# Designing a nanobody against a DUF7111 family protein

The target is a DUF7111 family protein from the Rhizobium/Agrobacterium group.

Target sequence: MATDIDIKAQALSSARTRILALQEQMTERVLAMAAEVEKLMDVVSATEAKAFLKARCNLPAVELSTYVGFEKALKGAEEVLRTGRVSFPVVKALVAADADTREDVLARIAAGAQIDTREKQALASPVPLSPLSL

Starting nanobody, numbered sequentially along the chain: QVQLQESGGGLVQAGGSLRLSCAGSGRTSSISSMAWFRQAPGKEREFVSSINFRTGNTVYRDSVKGRFTIARDNAANAVYLQMNSLKPEDTAVYYCAARLGDTWLPYWGQGTQVTVSS

Folding the sequences together gives this model.
Amino acid sequence: MATDIDIKAQALSSARTRILALQEQMTERVLAMAAEVEKLMDVVSATEAKAFLKARCNLPAVELSTYVGFEKALKGAEEVLRTGRVSFPVVKALVAADADTREDVLARIAAGAQIDTREKQALASPVPLSPLSL
Amino acid sequence: QVQLQESGGGLVQAGGSLRLSCAGSGRTSSISSMAWFRQAPGKEREFVSSINFRTGNTVYRDSVKGRFTIARDNAANAVYLQMNSLKPEDTAVYYCAARLGDTWLPYWGQGTQVTVSS
Repeated sequence: MATDIDIKAQALSSARTRILALQEQMTERVLAMAAEVEKLMDVVSATEAKAFLKARCNLPAVELSTYVGFEKALKGAEEVLRTGRVSFPVVKALVAADADTREDVLARIAAGAQIDTREKQALASPVPLSPLSL
Repeated sequence: QVQLQESGGGLVQAGGSLRLSCAGSGRTSSISSMAWFRQAPGKEREFVSSINFRTGNTVYRDSVKGRFTIARDNAANAVYLQMNSLKPEDTAVYYCAARLGDTWLPYWGQGTQVTVSS
């Protein structure tokens, strides 16, 4: 009973380790999917790729533009995304963002920042950030 | 079609300073941001610092904040990295990278060696 706090702390620490590993695996699967779509688009158009992914692979419609747009927006950033354990919703937001917002968020992730409220708010904003507000 | 060339590396004692430079050639007017990365032997390449030419935003790896300063040479589409209070753990090959347009950091230099001795 005197070890109840120690047991809880060990359980939380162990869970953190396992959850971070699962998050990294989820990021790896997003990157692998993006790579497969890139290969597909070597032989078909973006429109054909979306139709194929939806009809023949049952890819959710909300994911199509992200995977088809990944190469243009995020090629070269794969290591940053991997080490940041970046989730699919954040990848989707990065693909949709303007280039300056994407650059700022990727640089912060690469610098070791956790994706916090500031980064999530920047990706959600339709108005470009001014240099003075940074 | 941009070529990047790093310079300013060398051997320095701990606590010393170095200034790295990265000069671009080719279609440099399209460069929208530049960054520094480093890679120590046996380790993965890691981000050091970046500057966005359009917003002026700078980003630093936490371990270099307050010691390193990235700055743009406005006339030359070039950047430098002022490295002060150098530590042995800063020993690495330092790479310059550049972004043109939408694609993140597609252009890389060949690297310059920085060695910090104790």

All structures and outcomes described here are computed, and none has been measured.

## 1. N52T + T55S

Q: What happens when two CDR2 side chains are shortened by N52T + T55S?

A: Predicted binding is greatly reduced. In the starting design, our first incumbent, Asn52 hydrogen-bonds to the target's helical Asp100, and Thr55 packs against the same residue. The mutant cannot be placed reliably on the target. Shorter side chains may fall short of Asp100, though either mutation could be responsible.

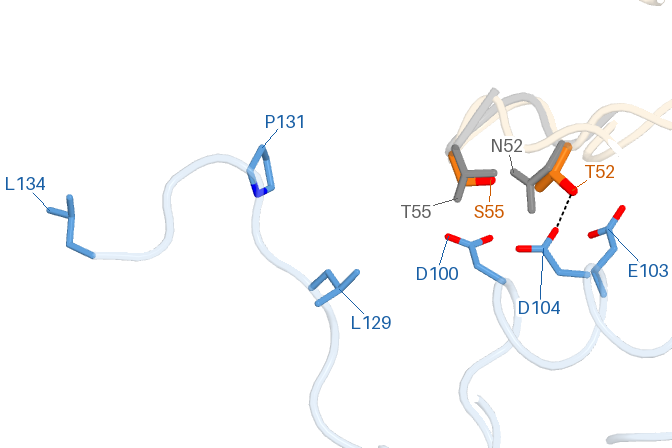
N52T + T55S near target Asp100, Glu103 and Asp104, with old side chains in gray, new ones in orange and target residues in blue. Here and below, any dashes link polar atoms that lie close in one sampled model; a bond that most other predictions lack is treated as absent in the text.

## 2. V59F + R99N

Q: How does the nanobody fare with V59F in CDR2 and R99N in CDR3?

A: It is a much poorer predicted binder, with no dependable pose. In the incumbent, Val59 rests on the target's Ala107 and Arg108, while Arg99 packs against target Ala99 and Glu103 and forms salt bridges with Asp100 and Glu103. Asparagine cannot supply that charge, and phenylalanine may crowd the helix, but the effects cannot be separated.

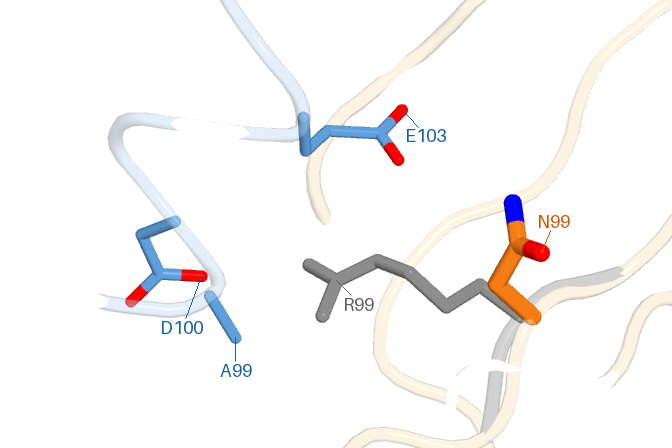
R99N laid onto the earlier design's pose, with target Ala99, Asp100 and Glu103.

## 3. R54L

Q: What does R54L do, putting a hydrophobic side chain in place of a charged one in CDR2?

A: It brings a large predicted loss. The incumbent's Arg54 both packs against the target's Asp100 and forms a salt bridge with it, whereas the mutant finds no convincing pose. Leucine offers a carboxylate neither charge nor hydrogen bonds. Because this mutation comes alone, it suggests that the salt bridge is an important anchor.

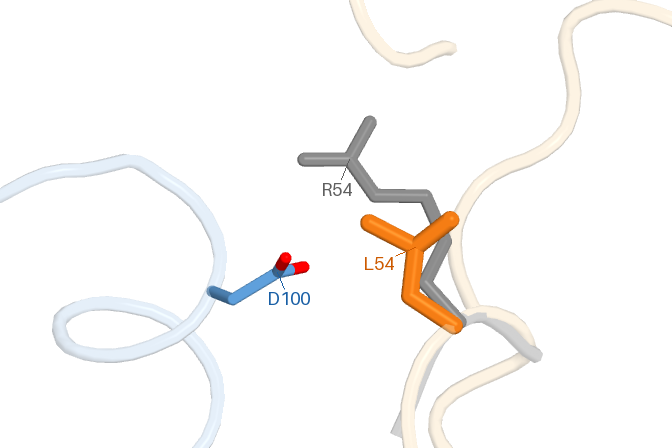
R54L laid onto the earlier design's pose, beside target Asp100.

## 4. N52Q

Q: What follows if N52Q lengthens the CDR2 amide by one methylene?

A: Predicted binding is essentially unchanged. Where Asn52 hydrogen-bonds to the target's Asp100, Gln52 bonds to that residue's backbone and packs against Asp100 and Glu103. The nanobody's Thr103 also comes to rest on target Lys75. Either amide seems to serve, and the added contacts bring no evident advantage, so the starting design remains the incumbent.

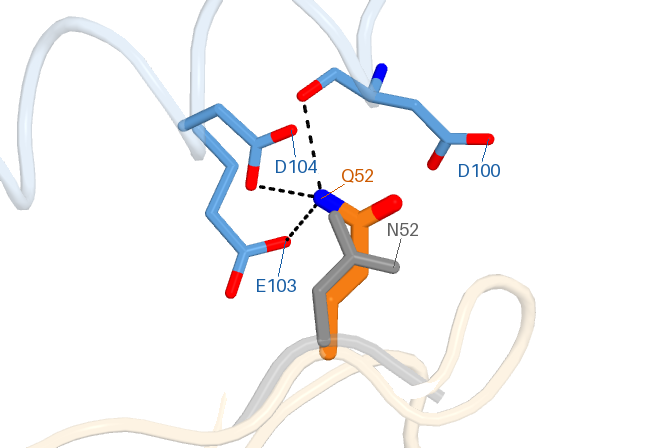
N52Q with target Asp100, Glu103 and Asp104.

## 5. L105F

Q: What is the effect of an aromatic ring in CDR3, introduced by L105F?

A: Predicted binding is improved, and this design becomes the incumbent. Leu105 has no lasting contact with the target, and Phe105 only grazes its Glu103. Elsewhere, the nanobody's Asn52 gains a hydrogen bond to Glu103, but its Trp104 stops packing there. Its Asp102 also loses a salt bridge to target Lys72 and a backbone hydrogen bond to target Arg102.

These contacts do not explain the gain. The ring might help hold CDR3 in a useful shape.

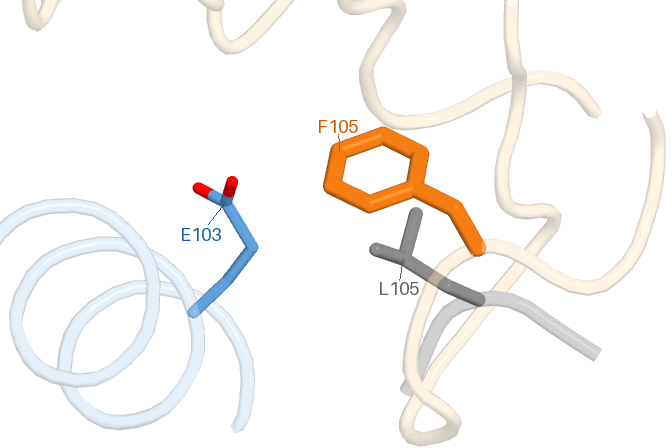
L105F beside target Glu103.

## 6. R54K + W104D

Q: What comes of pairing R54K in CDR2 with W104D in CDR3?

A: The pair is computed to be strongly unfavorable, and no reliable complex emerges. The incumbent's Arg54 forms a salt bridge with the target's Asp100, which lysine could in principle keep. Its Trp104 covers a nonpolar patch made of target loop residues Gly76 and Ala77 and helical Val80, Leu106, Ala107 and Ala110. A small, charged aspartate there is the likelier culprit, although it is not tested alone.

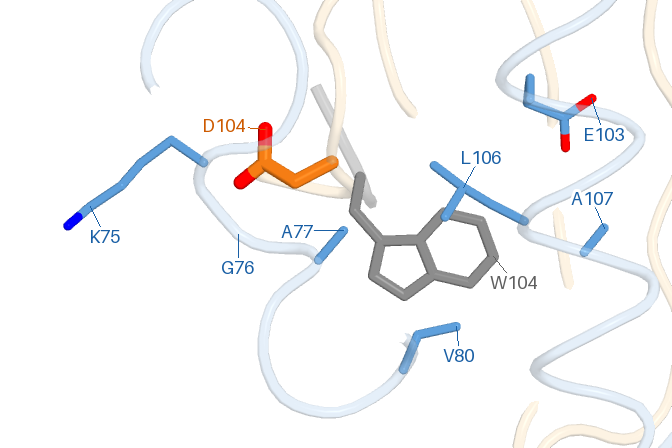
W104D laid onto the earlier design's pose, with target Gly76, Ala77, Val80, Leu106 and Ala107.

## 7. T103S

Q: How does removing a methyl group from CDR3 with T103S affect the design?

A: Predicted binding stays about the same, and the incumbent stands. The nanobody's Thr103 just brushes Lys75 in a target loop, and serine does likewise. The methyl group appears to contribute little at this edge of the interface.

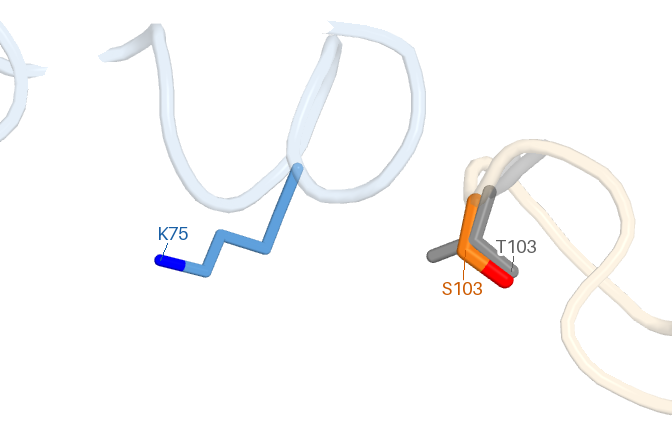
T103S beside target Lys75.

## 8. S33H

Q: What happens when S33H places an imidazole ring in CDR1?

A: The design is expected to be a far weaker binder. The incumbent's Ser33 only lightly touches the target's Glu103, yet with histidine there is no trustworthy pose. The ring may be too bulky for the space beside that glutamate. A light contact need not mean that there is room to grow.

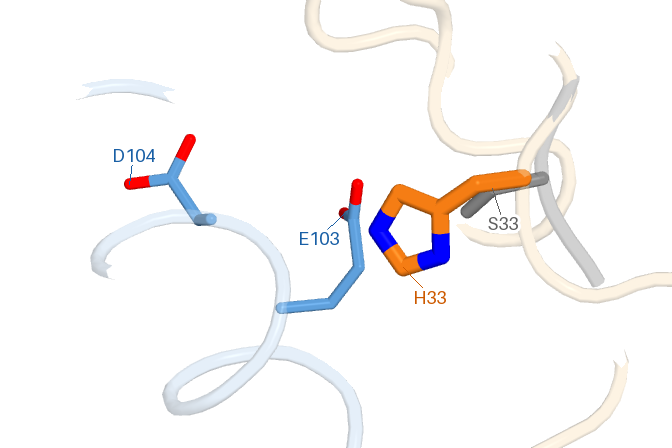
S33H laid onto the earlier design's pose, with target Glu103 and Asp104.

## 9. S32A + N57S

Q: What is the result of S32A in CDR1 together with N57S in CDR2?

A: This is a better predicted binder, and both mutations join L105F in the new incumbent. Neither serine nor alanine at position 32 keeps steady contact with the target. Ser57 preserves the hydrogen bond that Asn57 makes to the target's helical Asp104. The nanobody's Trp104 packs against target Glu103 again, while its Asn52 loses the hydrogen bond to that glutamate.

A smaller donor may let CDR2 sit more comfortably, but the contacts offer no clear explanation, and neither mutation can claim the credit alone.

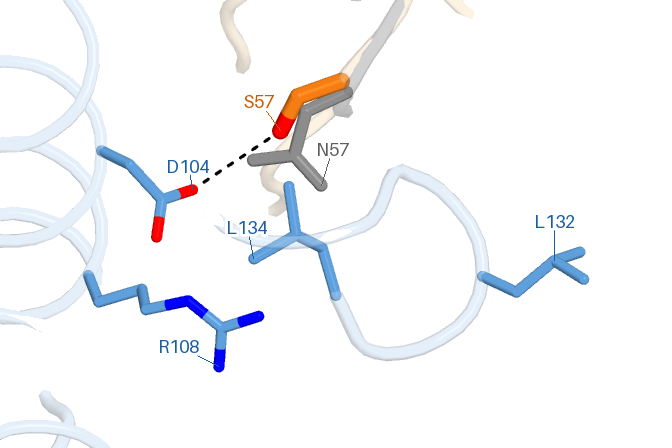
N57S with target Asp104 and Arg108.

## 10. F105L

Q: With those CDR1 and CDR2 mutations in place, what does restoring leucine by F105L do?

A: It causes a large predicted loss. The incumbent's Phe105 now packs against the target's Glu103, whereas Leu105 makes no persistent contact and the nanobody shifts on the target. Together with design 5, this suggests that the ring helps to hold the binding arrangement in place.

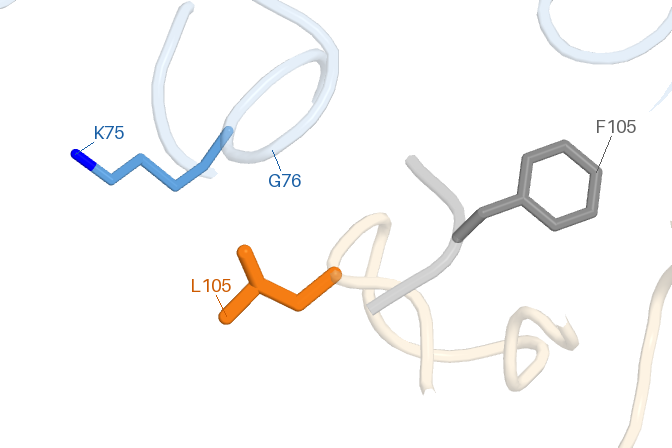
F105L with the old binder laid onto the new pose, near target Lys75 and Gly76.

## 11. T103S

Q: How does T103S behave in the present incumbent?

A: Predicted binding is effectively unchanged, so the mutation is not adopted. Threonine and serine at this CDR3 position both skim the target's Lys72 and Lys75. As in design 7, these glancing contacts seem indifferent to the methyl group.

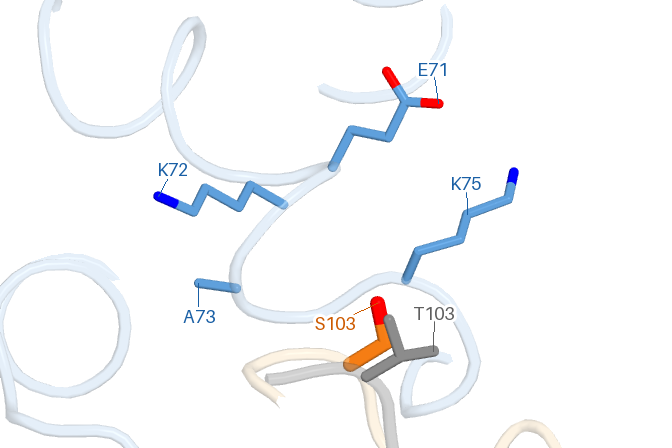
T103S near target Lys72 and Lys75.

## 12. N52R + F105L

Q: What if N52R adds a positive charge to CDR2 while F105L replaces the CDR3 ring?

A: Predicted binding is sharply reduced, and the complex cannot be modelled with confidence. The incumbent's Asn52 hydrogen-bonds to the target's Asp100, and its Phe105 lies against target Glu103. Arginine might seem suited to these acids, but it does not rescue the design. Since F105L alone gives a large predicted loss, we learn little about Arg52 itself.

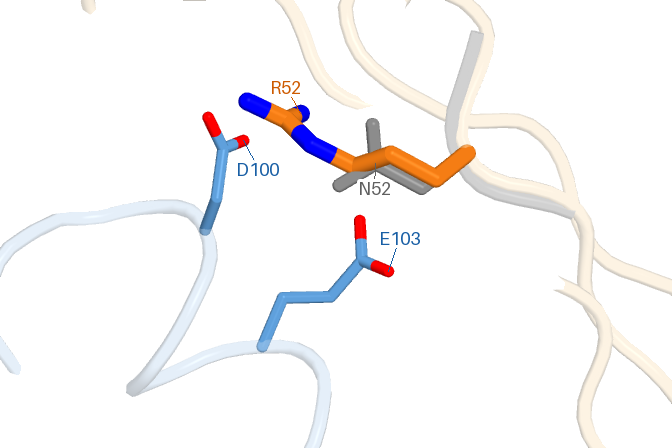
N52R laid onto the earlier design's pose, with target Asp100 and Glu103.

## 13. S33N + S57R

Q: What do the larger polar side chains of S33N + S57R do in CDR1 and CDR2?

A: They make a far poorer predicted binder. The incumbent's Ser33 and Ser57 hydrogen-bond to the target's Glu103 and Asp104, respectively. Asn33 merely packs against Glu103, and Arg57 only grazes Asp104 and Leu129, without forming a salt bridge.

The pose moves, and the nanobody's Asn52 and Thr55 both lose their contacts with target Asp100. Extra bulk at one or both sites may displace the loops, however complementary the arginine's charge looks.

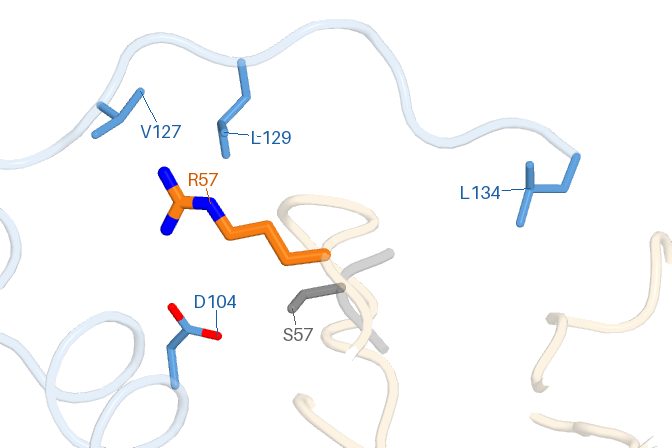
S57R with target Asp104, Val127, Leu129 and Leu134.

## 14. T58L

Q: What does the more hydrophobic side chain of T58L do in CDR2?

A: Predicted binding is about level with the incumbent, which is retained. Thr58 has no stable contact with the target, and Leu58 makes only a faint one with its Arg108. The nanobody also gains hydrogen bonds from Asn52 to target Glu103 and between the backbones of its Asp62 and target Ala111. As in design 4, extra contacts do not guarantee a predicted gain.

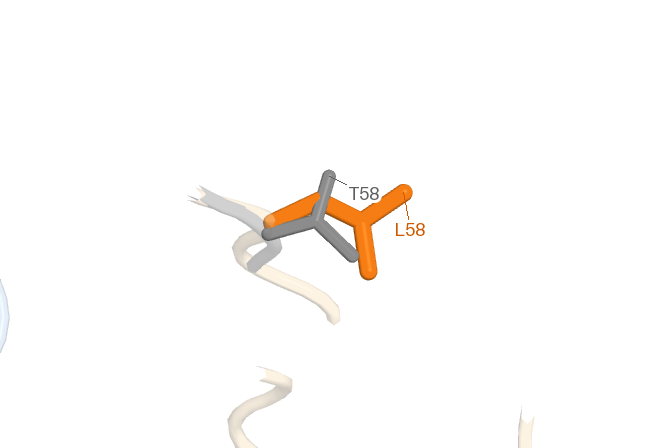
T58L, with no target residue close enough to be drawn.

## 15. S57A + W104E

Q: How does the design respond to S57A in CDR2 plus W104E in CDR3?

A: It is expected to be a much weaker binder, and it has no credible pose. Alanine lacks the hydroxyl with which Ser57 bonds to the target's Asp104. Glutamate replaces the broad ring that Trp104 lays over target Gly76, Ala77, Val80, Glu103, Leu106 and Ala107. Echoing design 6, an acid probably suits this mostly nonpolar patch badly, although the missing hydroxyl may contribute too.

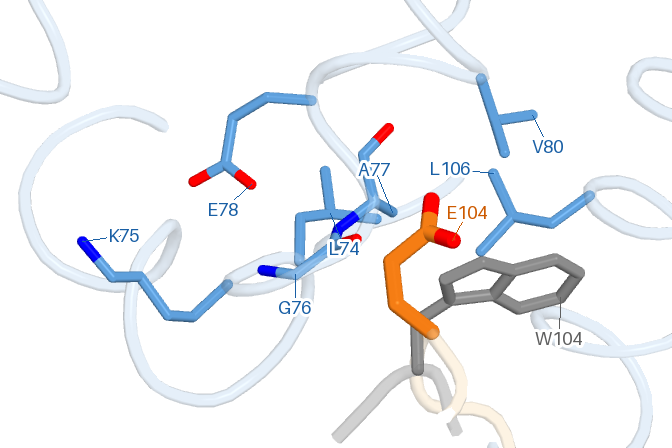
W104E laid onto the earlier design's pose, with target Gly76, Ala77, Val80 and Leu106.

## 16. N52D + F105D

Q: What is the outcome of introducing aspartates into CDR2 and CDR3 with N52D + F105D?

A: The combination is computed to be highly unfavorable, leaving the pose uncertain. In the incumbent, Asn52 hydrogen-bonds to the target's Asp100 and Phe105 packs against its Glu103. Each mutation would put a negative charge near a target carboxylate. Repulsion is a plausible cause, as is the loss of the ring that mattered in design 10.

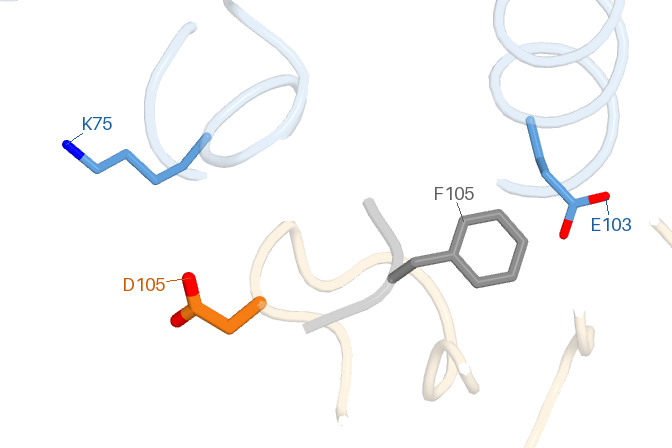
F105D laid onto the earlier design's pose, with target Lys75 and Glu103.

## 17. S50E + V59Y

Q: What happens when S50E + V59Y enlarges two CDR2 side chains?

A: There is a large predicted loss, with no well-defined pose. The incumbent's Ser50 sits in slight contact with the target's Glu103 and Ala107, and its Val59 packs against target Ala107 and Arg108. Glutamate could repel Glu103, while tyrosine could crowd the helix, as phenylalanine may in design 2. Neither aromatic is tried alone, so this reading is tentative.

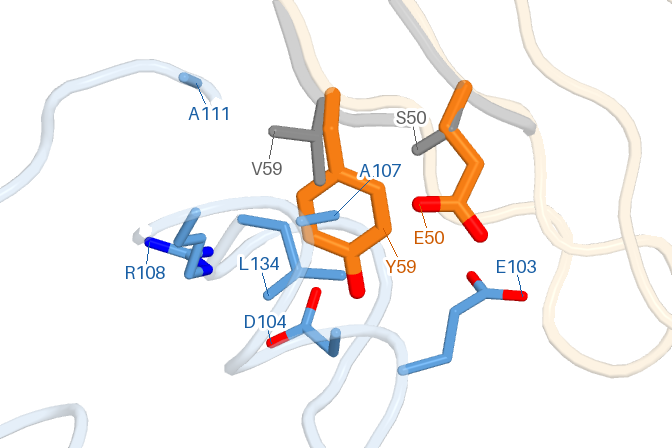
S50E + V59Y laid onto the earlier design's pose, with target Glu103, Asp104, Ala107 and Arg108.

## What this target wants from a binder

The best design overall is design 9, carrying S32A + N57S + L105F. It is a far better predicted binder than the start, and its interface is modelled with confidence.

Final nanobody sequence: QVQLQESGGGLVQAGGSLRLSCAGSGRTSSIASMAWFRQAPGKEREFVSSINFRTGSTVYRDSVKGRFTIARDNAANAVYLQMNSLKPEDTAVYYCAARLGDTWFPYWGQGTQVTVSS

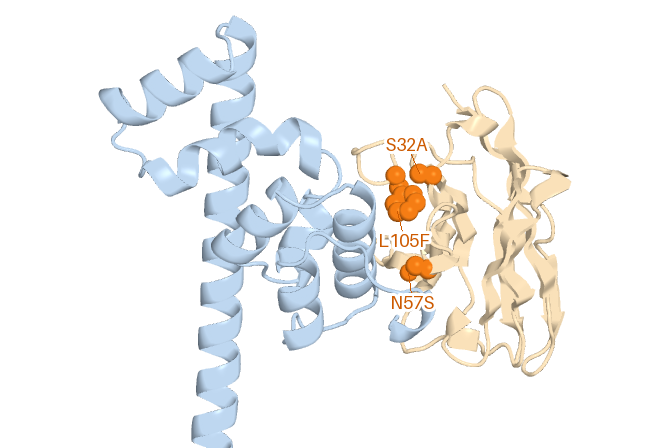
The whole final complex, with the target in pale blue, the nanobody in pale orange and the side chains that differ from the start as orange spheres.

The predictions favor positive charges and compact hydrogen-bond donors facing the target's helical acids, Asp100, Glu103 and Asp104. The nanobody's Arg54 forms a salt bridge with Asp100, and its Arg99 with both Asp100 and Glu103. An amide at position 52, either asparagine or glutamine, bonds to Asp100, with Thr55 packing alongside. Small serines at positions 33 and 57 bond to Glu103 and Asp104.

They also favor two aromatic residues in CDR3: Trp104 over the nonpolar patch around target Ala77, Val80 and Leu106, and Phe105 against target Glu103. The nanobody's Val59 and framework Phe47 add packing around target Ala107, and its Asp102 pairs with target Arg102. Positions 58 and 103 of the nanobody tolerate the mutations tried.

The clearest things to avoid, each a large predicted loss on its own, are leucine at nanobody position 54 or 105 and histidine at 33. On the weaker evidence of paired mutations, the predictions also disfavor acids at 50, 52, 104 and 105, bulky side chains at 57 and 59, and removing the charge at 99.